The target is a helix-turn-helix transcriptional regulator from Alphaproteobacteria, possibly just one domain of it, and the binder is a nanobody.

Target sequence: MLDIVENLGKRQLSVTSFASRYSVTTRYIQKLFEGEGTTFTEYVLERRLLEANRLLGDSRYAERSIGDIAFKVGFGDLSYFTRSFRRRFGMTPSDAREQARRDGAIL

Starting nanobody: DVQLVESGGGLVQPGGSLRLSCAASESNFSLYSMAWYRQGPGEQRELVAVIMTSGRETYADSVKGRFTISRDNAKNMVYLLMSNLRPEDTAVYYCNRLFEGPWGQGTQVTVSS

Structure prediction before any mutation:
């Protein structure tokens, strides 16, 4: 059974590897994201952080460590994940999970 | 879970047209940039067209001017209108997110006289 985050979860996802895999140039990929006002790297980071936040609030992942979730969405460095997550969402991954658990228990 | 069901493929003569459809079962479909890919016999899968969440469309050089990607977020649908088809366009066509989830079965397009 295929994993729903298969390609996004690869730690080695780069402009070069993506372009090579799908027979397009790195210039094409870079221009695609410039038109969106971002870069490939920033876009991938944003998508990884959004997915991590979703998993932290998902009861199916309640038993998984923060590190496991970080690796699942493609981070290779827990410290970088934690800083990036805090910068994006204003709280640590642990705090986000705890808030989701309290919200779920109340409802 | 994301499920993707591609359809609309078939056998068509060179110069012909086809419209491919992709039904996605993804919650938050509108938050994902979507793409069509294709894979010819013995070839690697190639990116054909992208539609960003902003609505911007981009195309591989090999199909620019002949293919049009579109989406309907209310129906969770992505489309690929293919015109002026060539034998080189023969492939299994897949839709997916730009940074893939699970692949569907694809839809076969065969362009031959």
């Amino acid at each position: 059974m295929l994993d729903i985050v298969e390609n996004l979860g690869k730690r080695q996802l780069s402009v070069t590897s993506f372009a090579s895999r799908y027979s397009v140039t790195t210039r094409y990929i870079q221009k695609l994201f410039e038109g969106e006002g971002t870069t490939f790297t920033e876009y991938v980071l944003e998508r990884r952080l959004l997915e991590a936040n979703r998993l932290l609030g998902d009861s199916r992942y309640a038993e998984r460590s923060i590190g496991d979730i970080a690796f699942k969405v493609g981070f290779g460095d827990l410290s970088y994940f934690t800083r990036s997550f805090r910068r994006r969402f204003g709280m640590t991954p642990s705090d986000a999970r705890e808030q989701a658990r309290r919200d779920g228990a109340i409802l | 879970d994301v499920q993707l069901v591609e359809s609309g493929g078939g056998l068509v003569q060179p110069g012909g047209s086809l419209r491919l459809s992709c039904a996605a079962s993804e919650s938050n479909f509108s938050l994902y940039s979507m793409a069509w890919y294709r894979q010819g016999p013995g070839e690697q899968r190639e990116l054909v067209a992208v539609i960003m969440t902003s609505g911007r469309e981009t195309y591989a050089d090999s199909v620019k001017g002949r293919f049009t990607i579109s989406r309907d977020n209310a129906k969770n649908m992505v489309y690929l209108l293919m015109s002026n088809l060539r034998p080189e366009d023969t492939a299994v066509y897949y839709c997916n997110r730009l940074f893939e989830g699970p692949w569907g079965q694809g839809t076969q397009v065969t362009v031959s006289s």

Residues are numbered sequentially along each chain, not by an antibody scheme. Every structure and outcome here is computed, and none is measured.

The nanobody starts out using both loops and framework. Its CDR2 lies against the target's helical residues Y28, L32, F33 and E36. From CDR3, F99 nestles among the target's F18, F33, F40 and Y43, while CDR1 meets target R47. Framework residues Y37, Q44 and L47 hold the target's stretch from S20 to S23. Each mutant is made from, and compared with, the best design so far, called the incumbent.

## Position 97

What does R97->M do in CDR3, where the arginine only grazes target I4?

The mutant is about as good a predicted binder as the start, which remains the incumbent. Methionine finds no lasting contact, so the arginine's charge seems to matter little here.

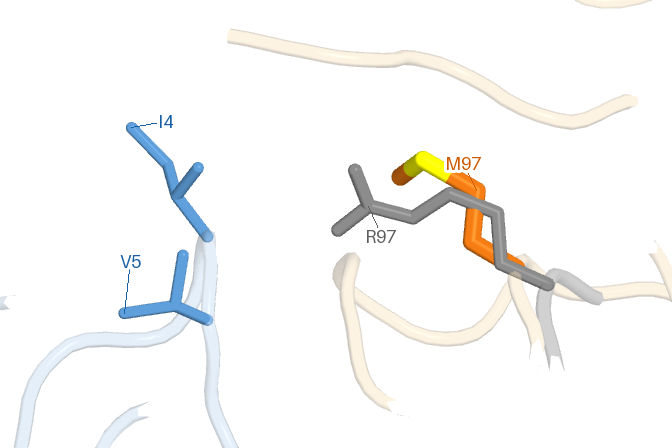
R97->M near target I4 and V5, with the old side chain gray, the new one orange and target residues blue. Throughout, dashed lines are the polar contacts of just the one model drawn; only those that persist from model to model count as bonds in the text.

## Positions 58 and 101

How does T58->F + G101->Y fare? In CDR2, T58 hydrogen-bonds to target Y28 and rests against Y28 and L32, while G101 in CDR3 brushes target I4.

This is a poorer predicted binder, and it is set aside. The model cannot place it reliably. Phenylalanine cannot make threonine's hydrogen bond, and both swaps add bulk, but either could be responsible.

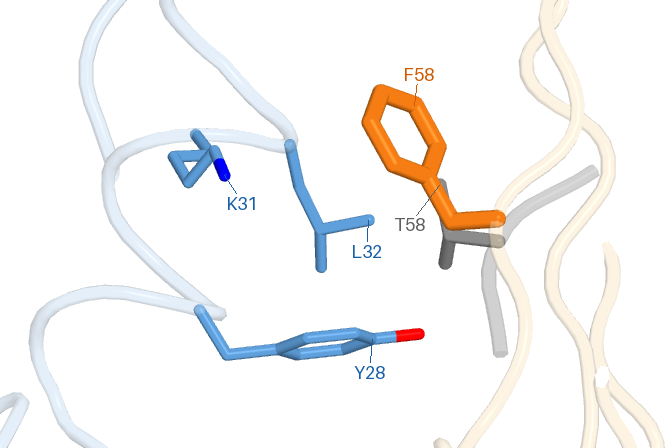
T58->F with target Y28, K31 and L32.

## Positions 52 and 99

What comes of M52->R + F99->M? M52 in CDR2 lies against target L32, F33 and E36, and F99 in CDR3 sits among the target's aromatic rings.

The pair gives a poorer predicted binder, with no dependable pose. A charge on a largely greasy patch and the loss of a ring are both plausible causes.

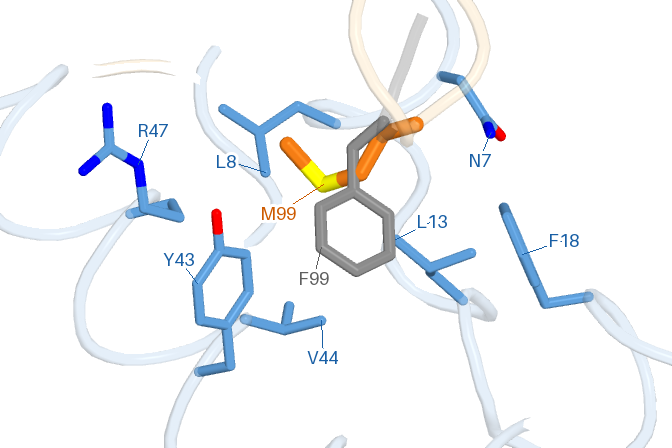
F99->M laid onto the earlier design's pose, with target residues including L8, F18 and Y43.

## Position 33

S33 in CDR1 makes only slight contact with target Y43, so what happens with S33->R?

Predicted binding is essentially unchanged, and the incumbent stays. Arginine reaches Y43, and CDR3 picks up contacts with target D3, I4 and V5. Extra contacts evidently need not add up to a better design.

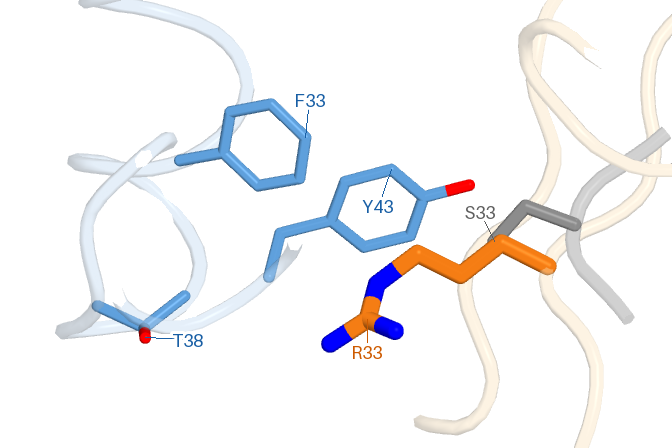
S33->R with target F33, T38 and Y43.

## Position 59

What follows from Y59->S, at a CDR2 tyrosine that skims target Y28?

The result is a better predicted binder and the new incumbent. Serine also only skims Y28. Elsewhere, the binder's M52 gains target Y43 and F99 gains target L8, while T58 loses target L32. The smaller residue may let the binder settle differently, though its own contacts do not explain the gain.

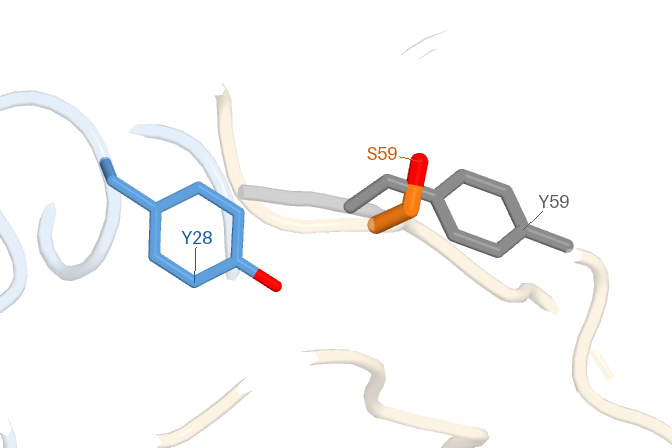
Y59->S beside target Y28.

## Positions 52 and 98

What is the effect of M52->W + L98->M? M52 now touches target L32, F33, E36 and Y43, and L98 in CDR3 leans on target F18 and F33.

The mutant is a far poorer predicted binder and is dropped. No trustworthy pose emerges. Both swaps reshape the nonpolar surface facing F33, and this pair cannot show whether the trouble lies with one or with the combination.

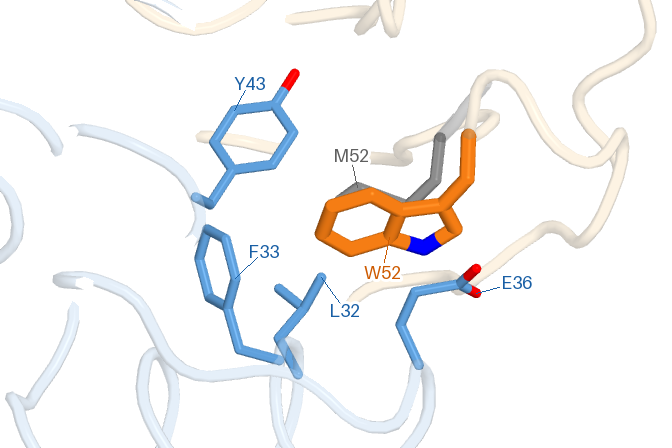
M52->W with target L32, F33, E36 and Y43.

## Position 101

What does G101->M bring to a CDR3 site that hardly meets target I4?

It makes neither a better nor a poorer predicted binder, so glycine stays. Methionine rests against target D3, and the binder's R45 gains a backbone hydrogen bond to target S23. However, its S33 and Q44 lose hydrogen bonds to target Y43 and S23, so the changes may cancel.

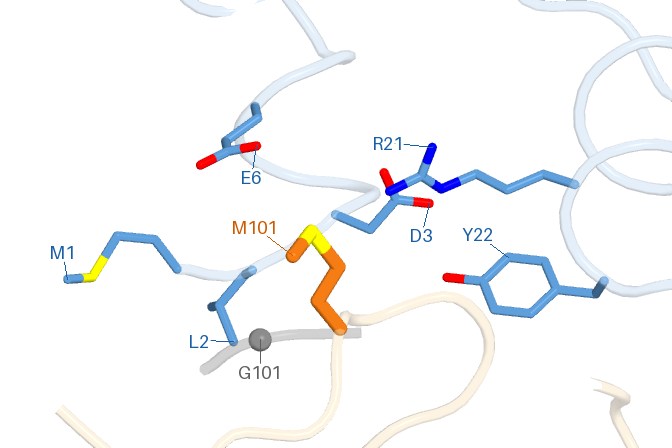
G101->M, with the old binder laid onto the new pose, near target residues including D3, R21 and Y22.

## Position 50

V50 in CDR2 sits against target L32, so how does V50->I compare?

Isoleucine makes a poorer predicted binder, and valine is retained. The L32 contact survives, but the binder's T58 loses its hydrogen bond to target Y28, and E46 leaves target S23. Even one added carbon may nudge neighbouring contacts out of line.

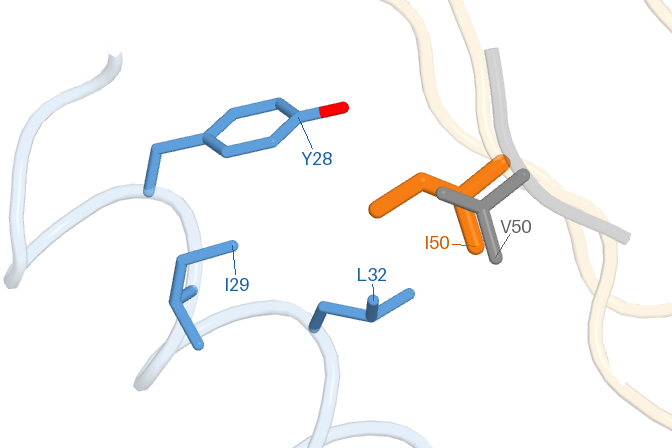
V50->I with target Y28, I29 and L32.

## Positions 52 and 58

What happens with M52->W + T58->N in CDR2? M52 covers target L32, F33, E36 and Y43, while T58 touches and hydrogen-bonds to target Y28.

A better predicted binder results, and both swaps are carried forward. The pose shifts, with tryptophan keeping methionine's partners and adding target T38. Asparagine preserves the Y28 bond and reaches L32, and the binder's Y32 gains target L50.

A broad ring probably suits this mostly nonpolar patch, although neither swap can be credited alone. The earlier setback with W52 therefore does not mean that tryptophan cannot fit.

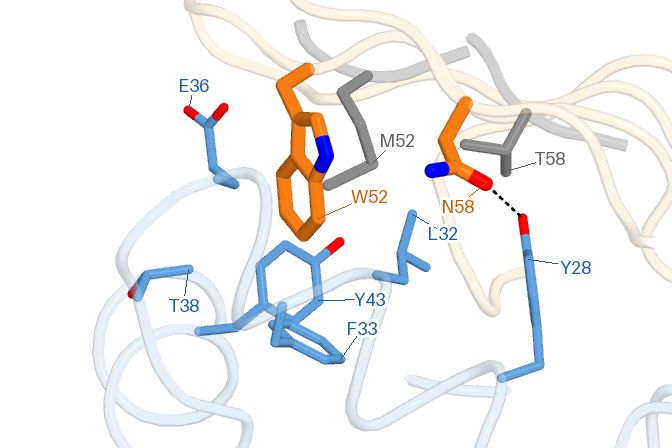
M52->W + T58->N with target Y28, L32, F33, E36, T38 and Y43.

## Position 101 in the shifted pose

How does G101->M fare now that the glycine lies lightly beside target D3?

This time the mutant is a poorer predicted binder, and it is discarded. Methionine only grazes target R21 and Y22. It may cost the loop glycine's flexibility while offering little in return, a reminder that a swap's effect depends on its background.

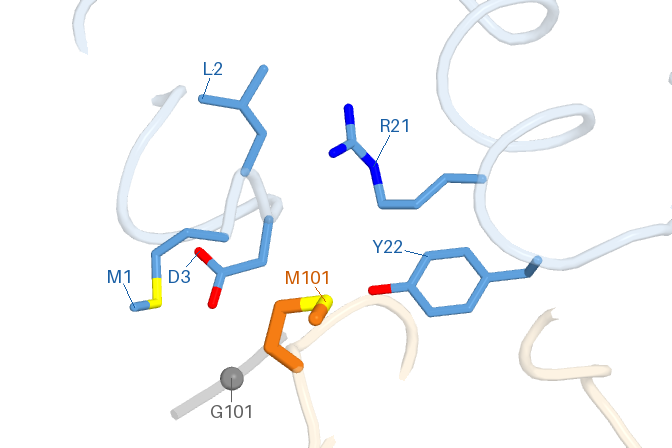
G101->M with target M1, L2, D3, R21 and Y22.

## Position 100

E100 in CDR3 forms a salt bridge with target R47, so what does E100->K do?

It yields a far poorer predicted binder, which the model cannot position with any certainty. The reversal probably replaces attraction to R47 with repulsion. Glutamate stays.

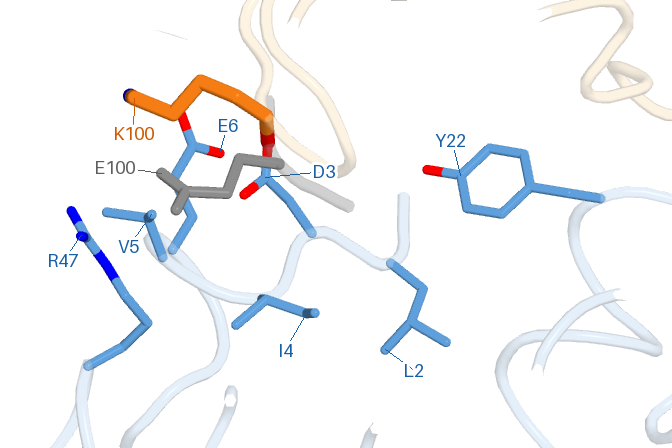
E100->K with target R47, Y22 and residues L2 to E6.

## Position 98

What about L98->I, where the CDR3 leucine lies against target Y43 and hydrogen-bonds to it through the backbone?

The mutant is a poorer predicted binder and is not kept. Isoleucine meets target F18 instead, and the pose moves. The binder's Y32 loses target L50 and W52 loses target T38, despite some new hydrogen bonds elsewhere. Leucine's particular shape may help hold the loop against Y43.

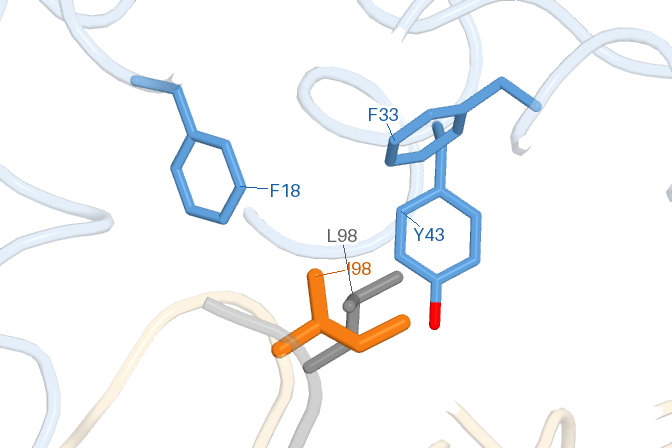
L98->I with target F18, F33 and Y43.

## Position 57

What can E57->P do at a CDR2 position with no lasting target contact?

It produces a better predicted binder, which becomes the incumbent. Proline has no steady partner either, though the binder's Q44 regains its hydrogen bond to target S23. Proline may stiffen the backbone between the binder's R56 and N58, or losing the charge may help. The contacts do not settle the matter.

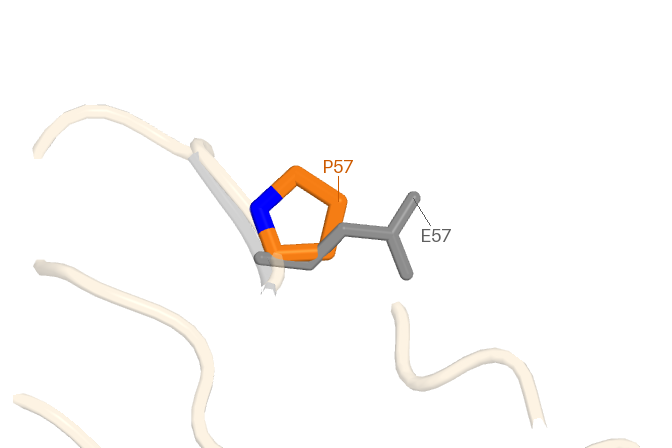
E57->P, with no target residue close enough to be drawn.

## Positions 98 and 101

How does L98->M + G101->M turn out? L98 has its side-chain contact and backbone bond with target Y43, and G101 just brushes target L2.

As a predicted binder, it is level with the incumbent, which stays. M98 keeps both links to Y43, while M101 touches target D3 and R21 and makes a backbone hydrogen bond to Y22. The binder's W103 loses Y22, perhaps offsetting those additions.

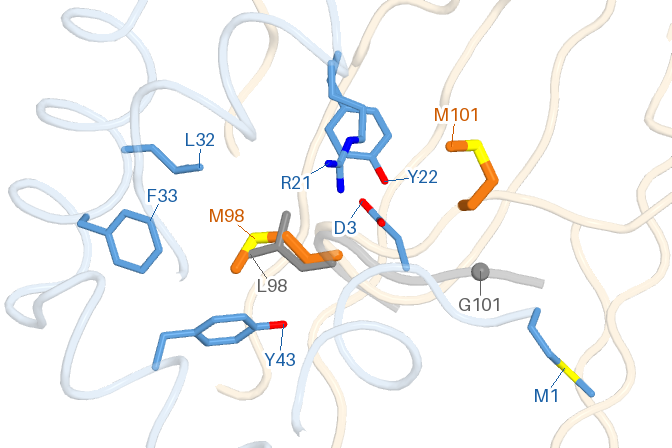
L98->M + G101->M with target residues including D3, R21, Y22 and Y43.

## Positions 58 and 100

What results from N58->T + E100->G? N58 hydrogen-bonds to target Y28 and touches Y28 and L32, while E100 pairs with target R47.

This mutant is a far poorer predicted binder and is set aside. In a shifted pose, threonine keeps only L32 and glycine makes no salt bridge. The binder's Y32 also loses target R47 and L50. Losing the acid is a likely contributor, given the lysine result, but the lost Y28 bond may matter too.

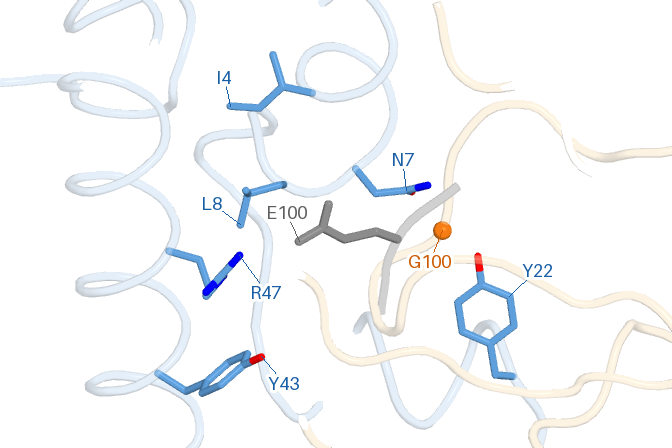
E100->G with target I4, N7, L8, Y22, Y43 and R47.

## Position 98 by itself

What does L98->M do alone, replacing the leucine that holds target Y43?

Alone, it gives a poorer predicted binder, so leucine stays. Methionine moves to target F33, the pose shifts, and the binder's Y32 loses target R47 and L50. Both single swaps at 98 give up the Y43 links, whereas the methionine pair that held level kept them, suggesting that this attachment matters.

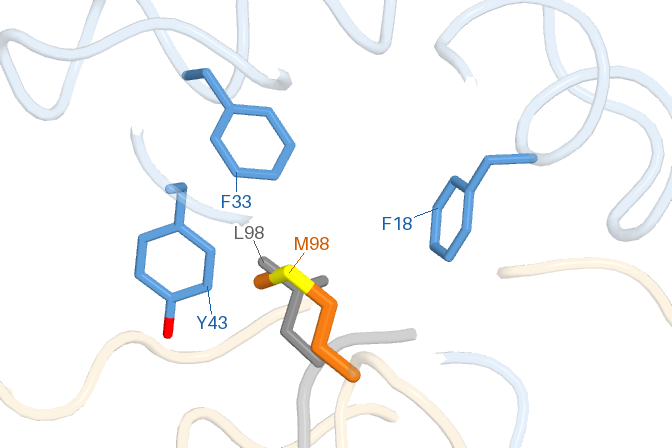
L98->M with target F18, F33 and Y43.

## Positions 58 and 99

What is the outcome of N58->Y + F99->Y? N58 bonds to target Y28 and touches L32, while F99 sits among target F18, Y22, I29 and F33.

The mutant is a far poorer predicted binder, lacks a reliable pose and is dropped. A ring may crowd position 58, or the added hydroxyl at 99 may sit badly in greasy surroundings. The two effects cannot be separated.

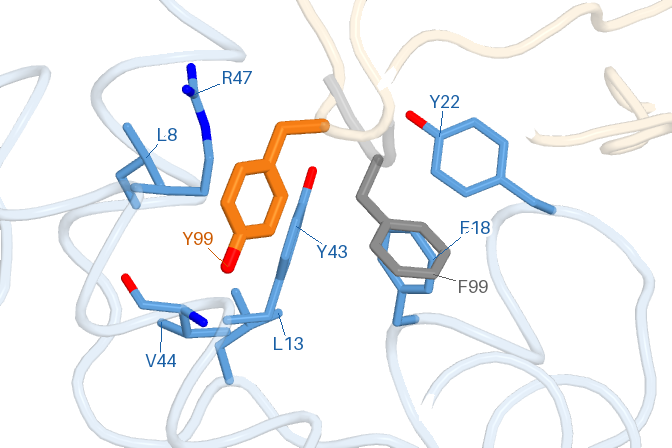
F99->Y with target residues including L8, L13, F18, Y22 and Y43.

## Position 56

R56 in CDR2 hydrogen-bonds to the backbone of target G35 and forms a salt bridge with E36, so what does R56->N change?

It is an equally good predicted binder, or nearly so, and the incumbent stays. Asparagine keeps the G35 bond and hydrogen-bonds to E36. A neutral polar group appears to be enough here.

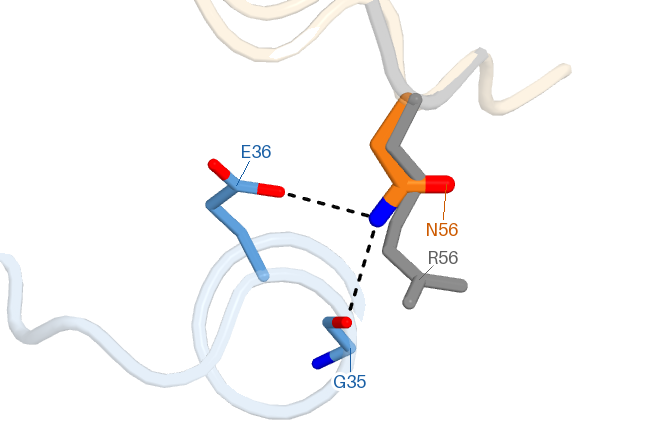
R56->N with target G35 and E36.

## What this target wants

The best design carries M52->W + E57->P + T58->N + Y59->S, all in or beside CDR2. It is a far better predicted binder than the start, and its interface is modelled with confidence.

Final nanobody: DVQLVESGGGLVQPGGSLRLSCAASESNFSLYSMAWYRQGPGEQRELVAVIWTSGRPNSADSVKGRFTISRDNAKNMVYLLMSNLRPEDTAVYYCNRLFEGPWGQGTQVTVSS

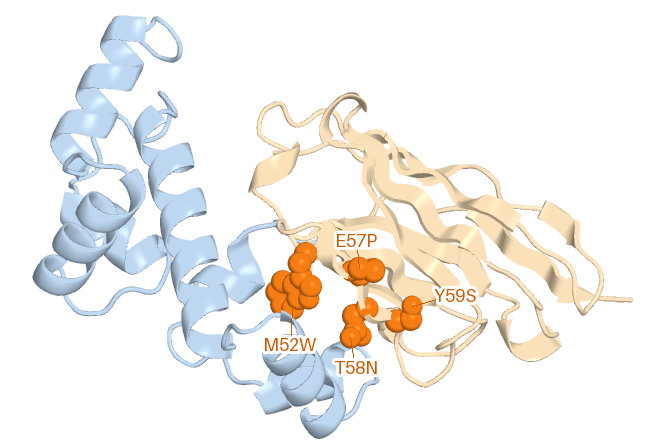
The final complex, with the target pale blue, the binder pale orange and side chains that differ from the start as orange spheres.

The predictions favor nonpolar cover over the target's L32, F33 and Y43, supplied by the binder's V50, W52 and L98, with F99 among target F18, Y22, I29 and F33. Shape counts, since isoleucine at 50 or 98 does worse, as does methionine alone at 98.

Around that core, they favor an acid at binder position 100 facing target R47, and a small hydrogen-bonding side chain at 58 for target Y28. Position 56 can meet target G35 and E36 with either arginine or asparagine. Serine at 59 and proline at 57 help, apparently indirectly. The binder's Y32 beside target R47 and L50, and its framework contacts from target S20 to S23, also carry the final interface, though those residues are never swapped.

The predictions argue most clearly against a positive charge at binder position 100. Rings at 58 and replacements for F99 are also suspect, but appear only in paired swaps. Extra bulk at 33 or 101 brings no predicted gain, even when it adds contacts.